The target is a protein N-acetyltransferase of the RimJ/RimL family from Lactonifactor, possibly a single domain of it: MTEADIPVLWKMYQEPEVADWGCRMKESEEEELEAFPSYREYMYHLCDMGFWTVIKKDTGEIIGQVGFEPGRQEEDGIMGIEMGYMIGPSFQGKGYGWEACRIAIEAARDREIKELFCRIDRRNQASEALARKLGFTKEGELWKKEILTS

The starting binder is a 70-residue minibinder: PSPELVRATAEARALLRAGRIEDALRIEELLEQIIADLEEGAPENPPDAEMAEKLKVFAAVLKRERKARQ

Predicted structure:
């Protein structure tokens, strides 16, 4: 994610079909831009992880966001690495979420991360189906995937 | 459909790839220093509150994984 991506991604999070599932960005575009230098330094540079822009290569269009970062599982307080994604409504249903998440999982494996978890609203059946296809298993209210190296 | 879809993200990630094991140990030590400074209430260049929480979680994960490698 770059500073130039922020206005486009922030607007995607405001779209009704995405907003129902929550926004990963700050309360305003201006706040996200103000926070970005800290995110770049501490998440991208120091932790070598974070949420990245998904770009449709043939058109250069921003499709959404995918990645992982440190997170706390609210219900049990277990700390781990949380994966998430957002695909803009115009790009949904085309396999982009599957492809982006597969790449993010490979990136996590390259970084020797041993496990990912994600939170999926029970009403979001499409995201639950995707998590299941990606090899996540539901453990209570959370979805978890062990990242194996051979 | 789209290995080319995610190549731009992979290239950005390659620039951020500092997470070798030796770098992870140094990062853990730096994170512990930052957290200690925050708890003492005297940060000079503090991350914001949301970032500070994520850094605390990351430090805990690194400690857990380092123990698992023994």
């Amino acid at each position: 994610m770059t500073e130039a991506d922020i206005p486009v991604l922030w607007k995607m999070y405001q779209e009704p079909e995405v907003a129902d599932w929550g926004c990963r960005m700050k309360e305003s575009e201006e706040e996200e831009l103000e926070a970005f230098p800290s995110y770049r330094e501490y998440m991208y540079h120091l932790c070598d992880m974070g949420f990245w822009t998904v770009i449709k290569k043939d058109t250069g269009e921003i499709i959404g966001q995918v990645g992982f970062e440190p997170g706390r599982q609210e219900e049990d307080g277990i700390m781990g690495i949380e994966m998430g994604y957002m695909i803009g409504p115009s790009f949904q249903g085309k396999g982009y979420g599957w492809e982006a998440c597969r790449i993010a999982i490979e990136a996590a494996r390259d970084r020797e991360i041993k496990e990912l978890f994600c939170r999926i609203d029970r009403r979001n059946q499409a995201s639950e189906a995707l998590a299941r296809k990606l090899g996540f298993t539901k453990e209570g209210e959370l979805w978890k995937k062990e990242i194996l190296t051979s | 459909p789209s290995p080319e879809l995610v190549r731009a993200t992979a290239e950005a990630r390659a620039l951020l790839r500092a997470g070798r094991i030796e770098d992870a140990l140094r990062i853990e030590e730096l994170l512990e220093q930052i957290i200690a400074d925050l708890e003492e209430g005297a940060p000079e260049n503090p991350p914001d509150a949301e970032m500070a929480e994520k850094l605390k979680v990351f430090a805990a994960v690194l400690k857990r994984e380092r123990k698992a490698r023994q």

The site spans the target's helical Tyr39, Tyr42, Met43, Leu46 and Cys47, its strand residues Glu69 to Arg72, Met79 and Gly80, and nearby loops. The binder initially engages it mostly through helix 3. Nothing here is measured: all structures and binding effects come from a model. Edits are always to the incumbent, the best binder so far.

## Mutant 1

Leu55 in helix 3 packs on target Tyr42, and Glu65 grazes target Lys114. Give me a call on Leu55Lys/Glu65Arg: keep, cut, or indifferent?

Result: Cut; predicted binding worsens sharply, with no reliable pose. Putting charge into a hydrophobic contact may be costly, though Arg65 could also repel target Lys114.

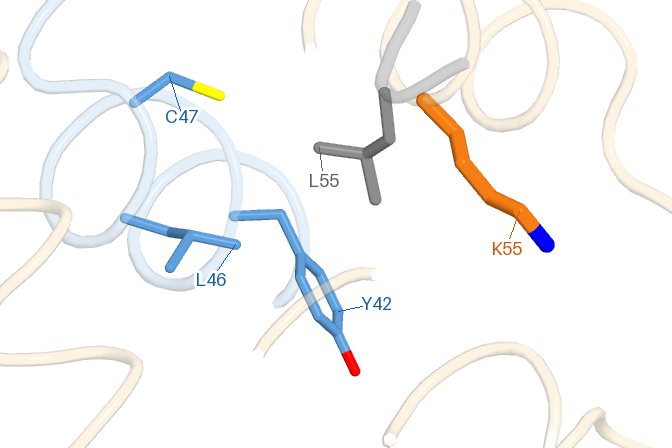
Leu55Lys laid onto the earlier pose near target Tyr42, Leu46 and Cys47, with the old side chain gray, the new orange and target residues blue. Dashes in these pictures mark polar contacts in a single prediction; the text counts only contacts that most of the models share.

## Mutant 2

Glu4 and Leu16 in helix 1 lack steady contacts, while Glu50 in helix 3 pairs with target Lys26. Does Glu4Met/Leu16Ile/Glu50Tyr push affinity up or down?

Result: Neither direction, the model suggests. Met4 reaches target Tyr96, and Tyr50 packs on target Tyr39 and hydrogen-bonds to target Glu69, perhaps offsetting the lost salt bridge.

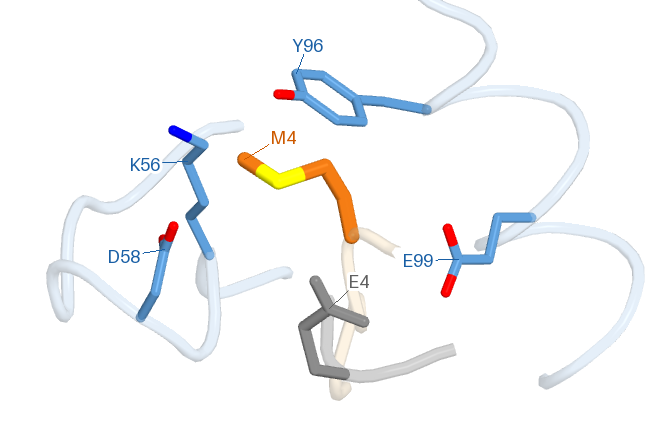
Glu4Met near target Tyr96, with the old binder laid onto the new pose.

## Mutant 3

Leu5 has no steady contact; Val57 in helix 3 rests on target Pro70, Gly71 and Met79. Does Leu5Met/Val57Tyr compromise binding?

Result: Yes, predicted binding falls and the pose is uncertain. Tyrosine may be too bulky against these strands, but the edits are not separated.

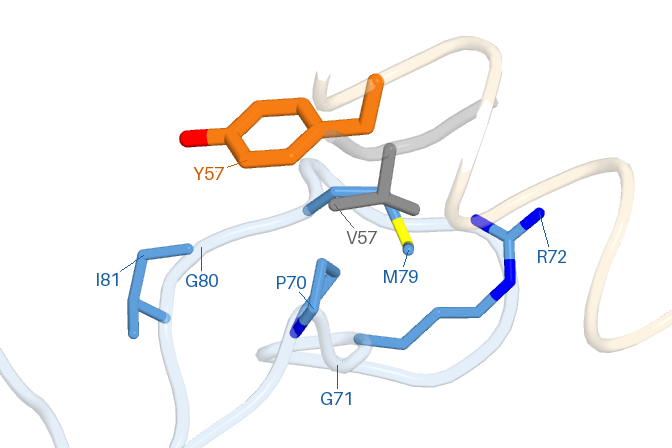
Val57Tyr near target Pro70, Gly71 and Met79.

## Mutant 4

In helix 3, Lys54 packs on target Met43 and pairs with target Glu69; Phe58 contacts target Cys47, Met49 and Pro70. Keep, cut, or indifferent on Lys54Phe/Phe58Trp?

Result: Cut; modelled binding worsens, without a dependable pose. Enlarged rings a helical turn apart may crowd the site.

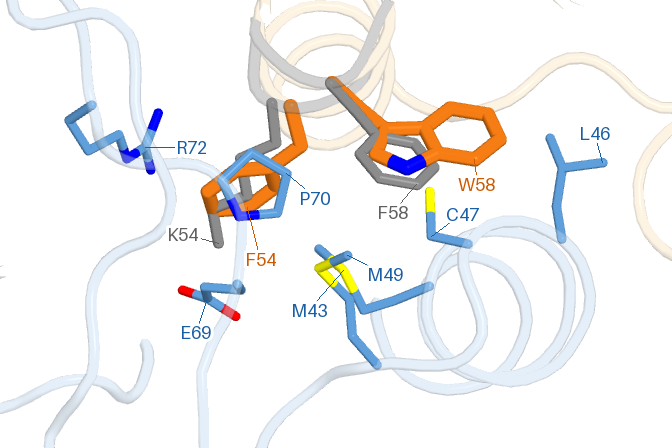
Phe58Trp and Lys54Phe near target Met43, Cys47 and Glu69.

## Mutant 5

Ala18 has no steady contact, Leu31 in helix 2 touches target Leu46, and Val57 lies on the target strands. I'd welcome your opinion: does Ala18Lys/Leu31Met/Val57Ile raise or lower affinity?

Result: Neither, as computed. Ile57 adds target Arg72 to its contacts while Met31 lets go of target Leu46, possibly an even trade.

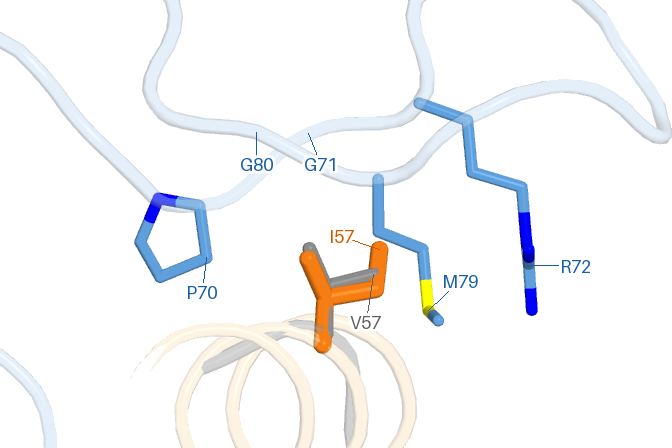
Val57Ile near target Pro70, Arg72 and Met79.

## Mutant 6

Glu50 pairs with target Lys26, and Met51 lies on target Tyr39, Tyr42 and Met43. Does Glu50Ala/Met51Leu compromise binding?

Result: No, it matches the incumbent in prediction. Leu51 keeps hydrophobic packing, now on target Ser38 and Tyr42, and the salt bridge appears dispensable.

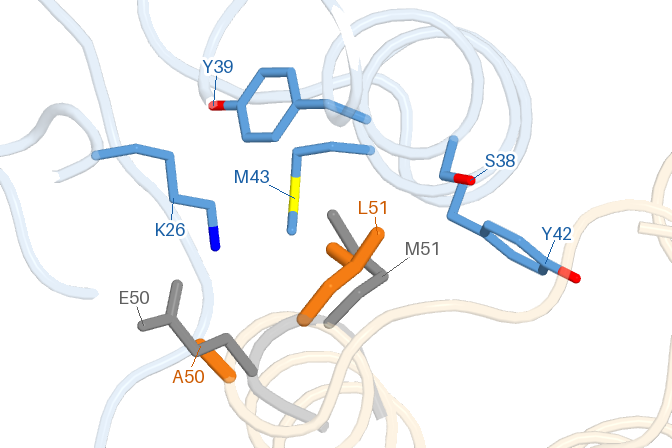
Met51Leu and Glu50Ala near target Lys26, Ser38 and Tyr42.

## Mutant 7

Ala42 in helix 2 and Lys56 and Lys63 in helix 3 have no steady target contacts. What is your call on Ala42Val/Lys56Arg/Lys63Arg?

Result: Keep; predicted binding improves greatly, making this the incumbent. The pose shifts, and binder Arg17 now hydrogen-bonds to the backbone of target His45 and Leu46 and packs on target Asp48. The edited residues still make no steady contact, so their effect seems indirect.

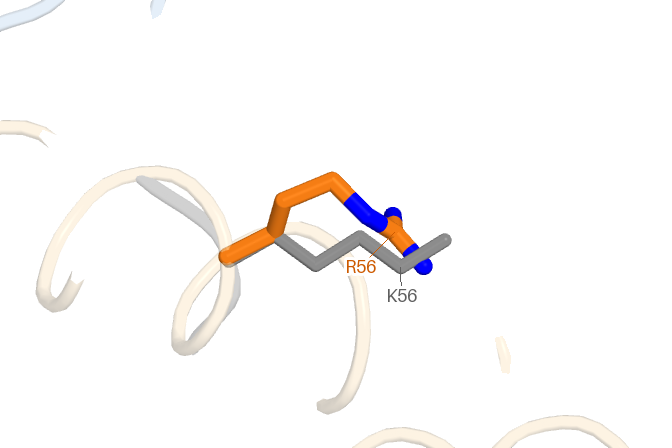
Lys56Arg, with no target residue close enough to draw.

## Mutant 8

The binder's Val42 sits off the interface. Does restoring alanine, Val42Ala, push affinity up or down?

Result: Up, by prediction, and the edit stays. Ala42 also lacks contacts, but binder Arg13 now packs on target Leu46. Alanine may suit the helix better, and the earlier gain evidently comes from one or both arginine edits.

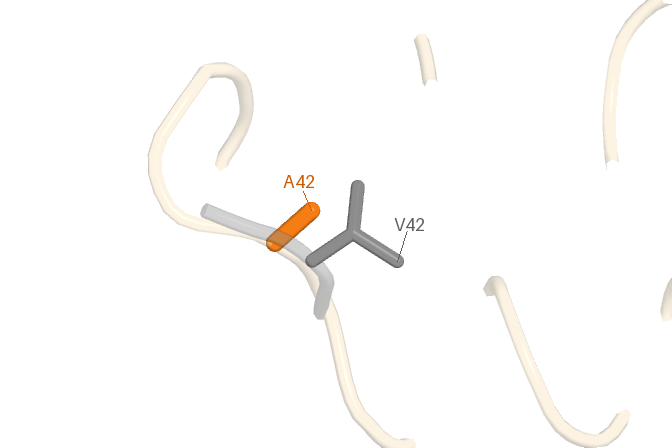
Val42Ala, with no target residue close enough to draw.

## Mutant 9

In helix 1, Leu5 brushes target Tyr42, and Arg17 bonds to the backbone of target His45 and Leu46. Does Leu5Phe/Arg17Ile compromise binding?

Result: Yes, severely in the model. The pose shifts, Phe5 lands on target Lys56, and binder Thr9, Arg13 and Ile17 lose their holds. Isoleucine cannot supply arginine's side-chain hydrogen bonds, a plausible cause, though Phe5 may contribute.

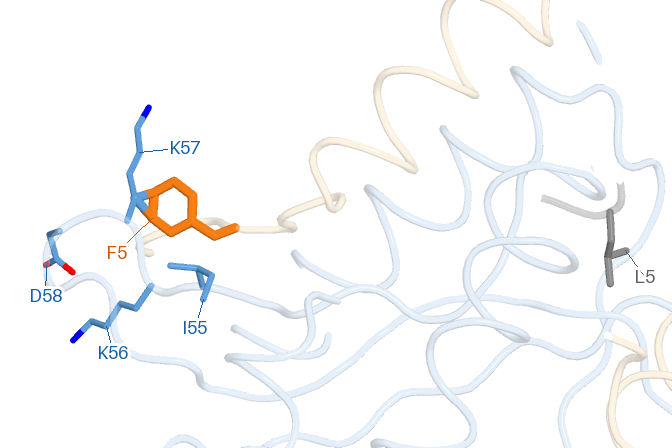
Leu5Phe near target Lys56, with the old binder laid onto the new pose.

## Mutant 10

Ala24 in helix 2 has no steady contact; binder Asp48, early in helix 3, now hydrogen-bonds to target Ser38. Keep, cut, or indifferent on Ala24Ser/Asp48Tyr?

Result: Keep; computed binding improves, and both edits join the incumbent. Tyr48 packs on target Ser38, and binder Pro47 gains target Glu34 and Ala35. Broader packing may explain this, although Ser24, still without contacts, is not tested separately.

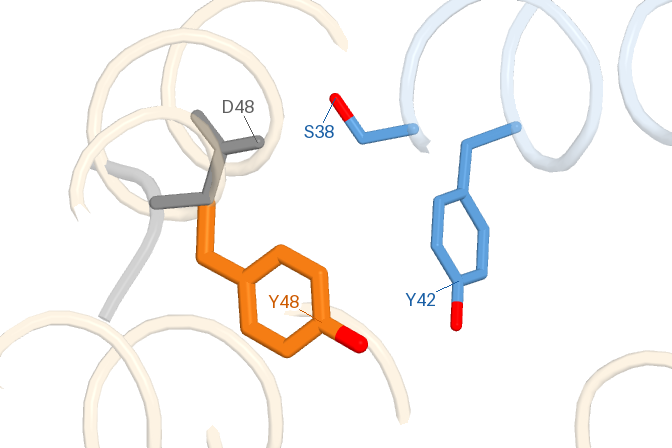
Asp48Tyr near target Ser38 and Tyr42.

## Mutant 11

Glu50 still pairs with target Lys26. Does Glu50Asp move affinity up or down?

Result: Neither, the model suggests. The shorter acid keeps the salt bridge, probably because lysine is flexible.

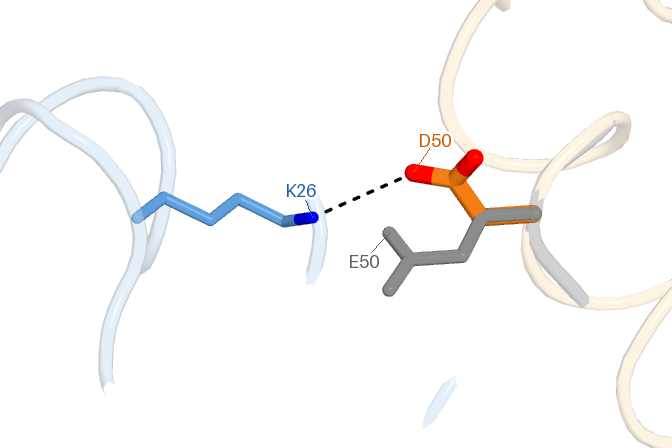
Glu50Asp beside target Lys26.

## Mutant 12

Arg56 skims target Arg72, and Phe58 sits against target Cys47, Met49 and Pro70. Does Arg56Tyr/Phe58Asn compromise binding?

Result: Yes, predicted binding drops steeply, and no trustworthy pose emerges. Small, polar asparagine probably leaves this hydrophobic patch poorly filled, but losing Arg56 may matter too.

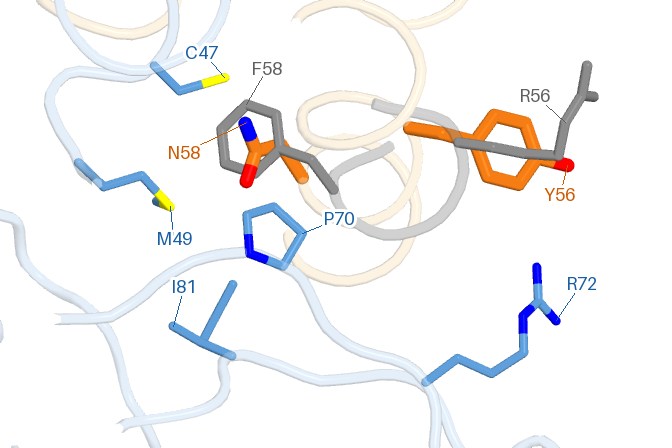
Phe58Asn and Arg56Tyr laid onto the earlier pose near target Cys47, Met49, Pro70 and Arg72.

## Mutant 13

Leu16 now packs on target Leu46. Give me a call on Leu16Val.

Result: Cut; modelled binding worsens. Val16 touches target Cys47 instead, binder Arg13 loses its hydrogen bond to target His45, and binder Leu55 leaves target Leu46. The shorter side chain seems to unsettle its neighbours.

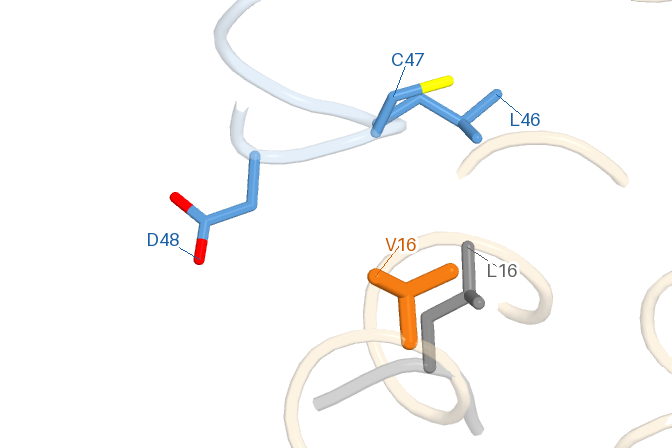
Leu16Val near target Leu46 and Cys47.

## Mutant 14

Phe58 covers target Cys47, Met49 and Pro70. Would Phe58Tyr raise or lower affinity?

Result: Neither, as predicted. Tyr58 keeps those contacts, suggesting the ring is what counts, though binder Leu55 slips off target Tyr42.

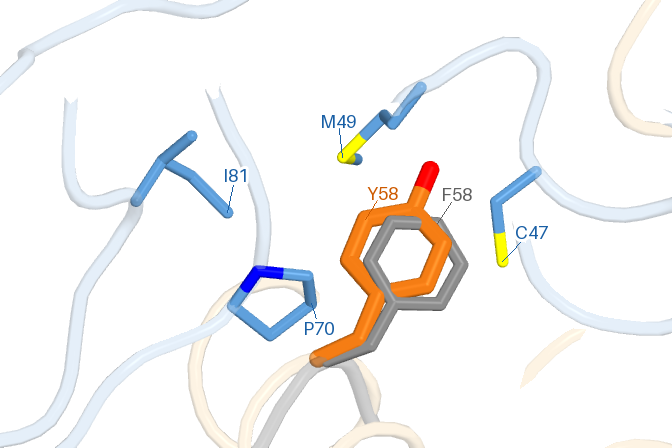
Phe58Tyr near target Cys47, Met49 and Pro70.

## Mutant 15

Leu16 rests against target Leu46. Does Leu16Phe compromise binding?

Result: Yes, in the model. Phe16 keeps that contact and binder Phe58 gains target Ile81, but binder Leu55 loses target Tyr42. That loss is tolerated with Phe58Tyr, so the contacts offer no clear explanation.

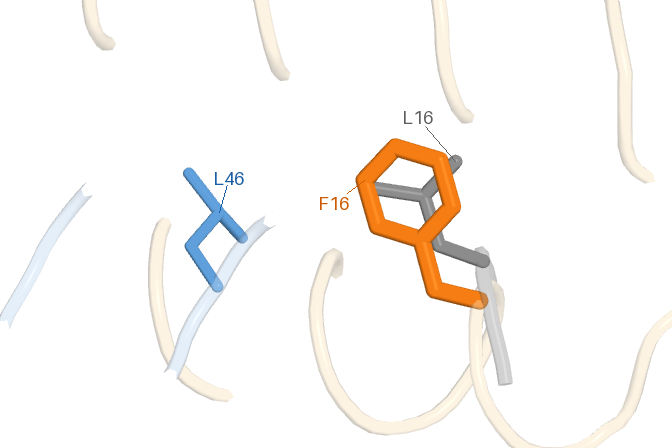
Leu16Phe beside target Leu46.

## Mutant 16

Lys54 pairs with target Glu69, Val57 covers target Pro70 to Arg72 and Met79, and Val61 touches target Gly80. Keep, cut, or indifferent on Lys54Arg/Val57Thr/Val61Ile?

Result: Cut; predicted binding worsens. Arg54 and Thr57 add hydrogen bonds to the target backbone, and Ile61 reaches target Ile81. However, Arg54 approaches target Arg72 and binder Glu53 approaches target Glu74, so repulsion may outweigh the gains.

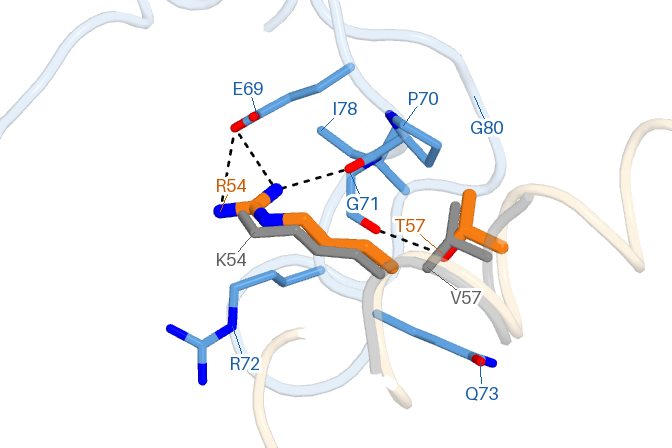
Val57Thr and Lys54Arg near target Glu69, Pro70, Gly71 and Arg72.

## Mutant 17

Glu50 pairs with target Lys26, and Val57 lies on the target strands. Does Glu50Tyr/Val57Ala push affinity up or down?

Result: Neither direction, as computed. Tyr50 hydrogen-bonds to target Glu69, and Ala57 retains target Pro70, Gly71 and Met79. Binder Glu53 loses its salt bridge to target Arg72, perhaps balanced by new contacts elsewhere.

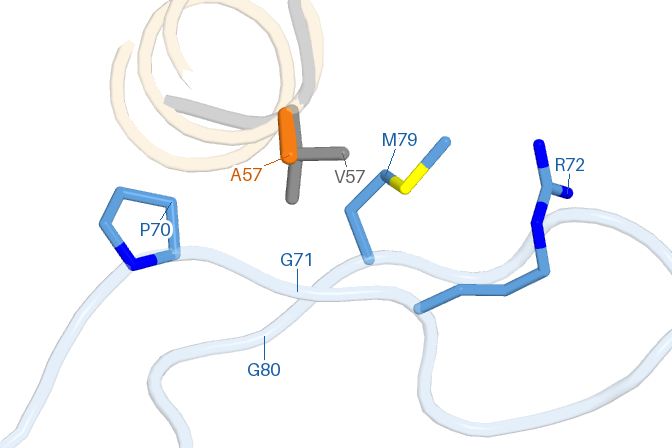
Val57Ala near target Pro70, Gly71 and Met79.

## Mutant 18

Lys54 packs on target Met43 and forms a salt bridge with target Glu69. Does Lys54Leu compromise binding?

Result: No, predicted binding matches the incumbent. Leu54 keeps only target Met43, suggesting that packing here can suffice without the charge.

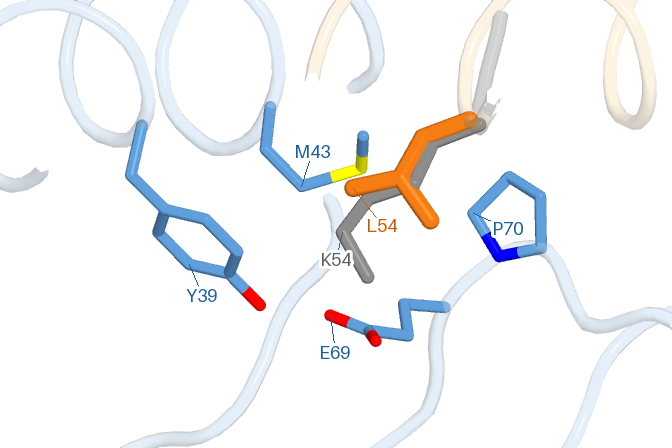
Lys54Leu near target Met43 and Glu69.

## Mutant 19

Glu65 in helix 3 only grazes target Lys114. What is your call on Glu65Val?

Result: Indifferent; modelled binding is flat. Val65 has no steady contact, and the original one was probably too marginal to matter.

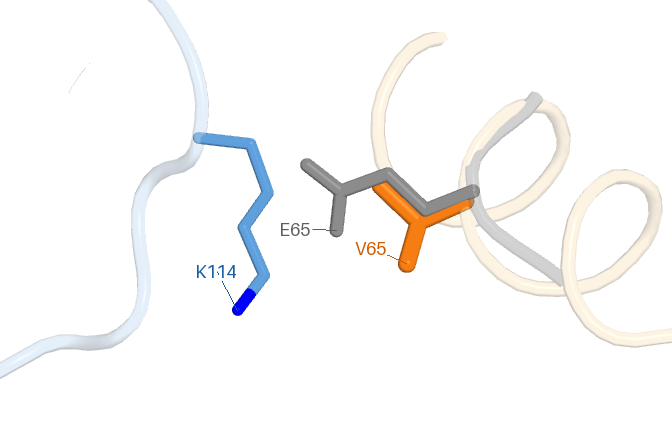
Glu65Val near target Lys114.

## What the target wants

The best design is mutant 10, carrying Ala24Ser/Asp48Tyr/Lys56Arg/Lys63Arg, with a confidently modelled interface and far better predicted binding than the start: PSPELVRATAEARALLRAGRIEDSLRIEELLEQIIADLEEGAPENPPYAEMAEKLRVFAAVLRRERKARQ

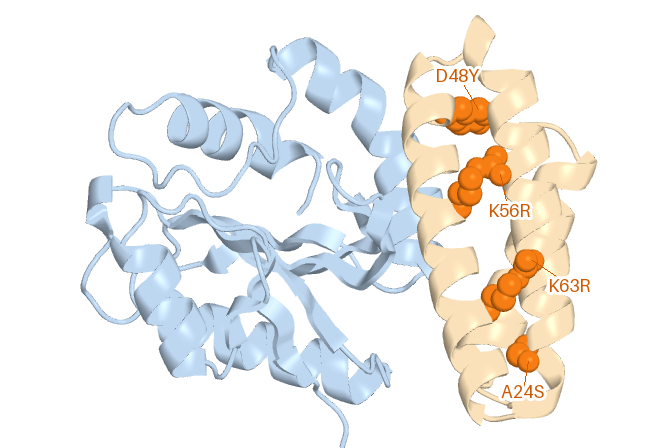
The final complex, with the target pale blue, the binder pale orange and side chains changed from the start as orange spheres.

The predictions favor hydrophobic cover for target Tyr42, Met43 and Leu46, chiefly from binder Met51, Leu55 and Leu16. At position 16, leucine beats both valine and phenylalanine in the final pose. They favor binder Arg13 and Arg17 for hydrogen bonds to the target backbone at His45 and Leu46, phenylalanine or tyrosine at 58 against target Cys47, Met49 and Pro70, and a compact nonpolar residue at 57 over the strands.

Binder Tyr48 and the indirectly acting Arg56 and Arg63 are worth retaining, though none is isolated as the cause of a gain. The salt bridges from binder positions 50, 53 and 54 appear negotiable, as does position 65.

With the caution that these edits come in combinations, the predictions argue against lysine at binder position 55, large rings at 54 or 57, tryptophan or asparagine at 58, removing Arg17, and bringing like charges together across the interface.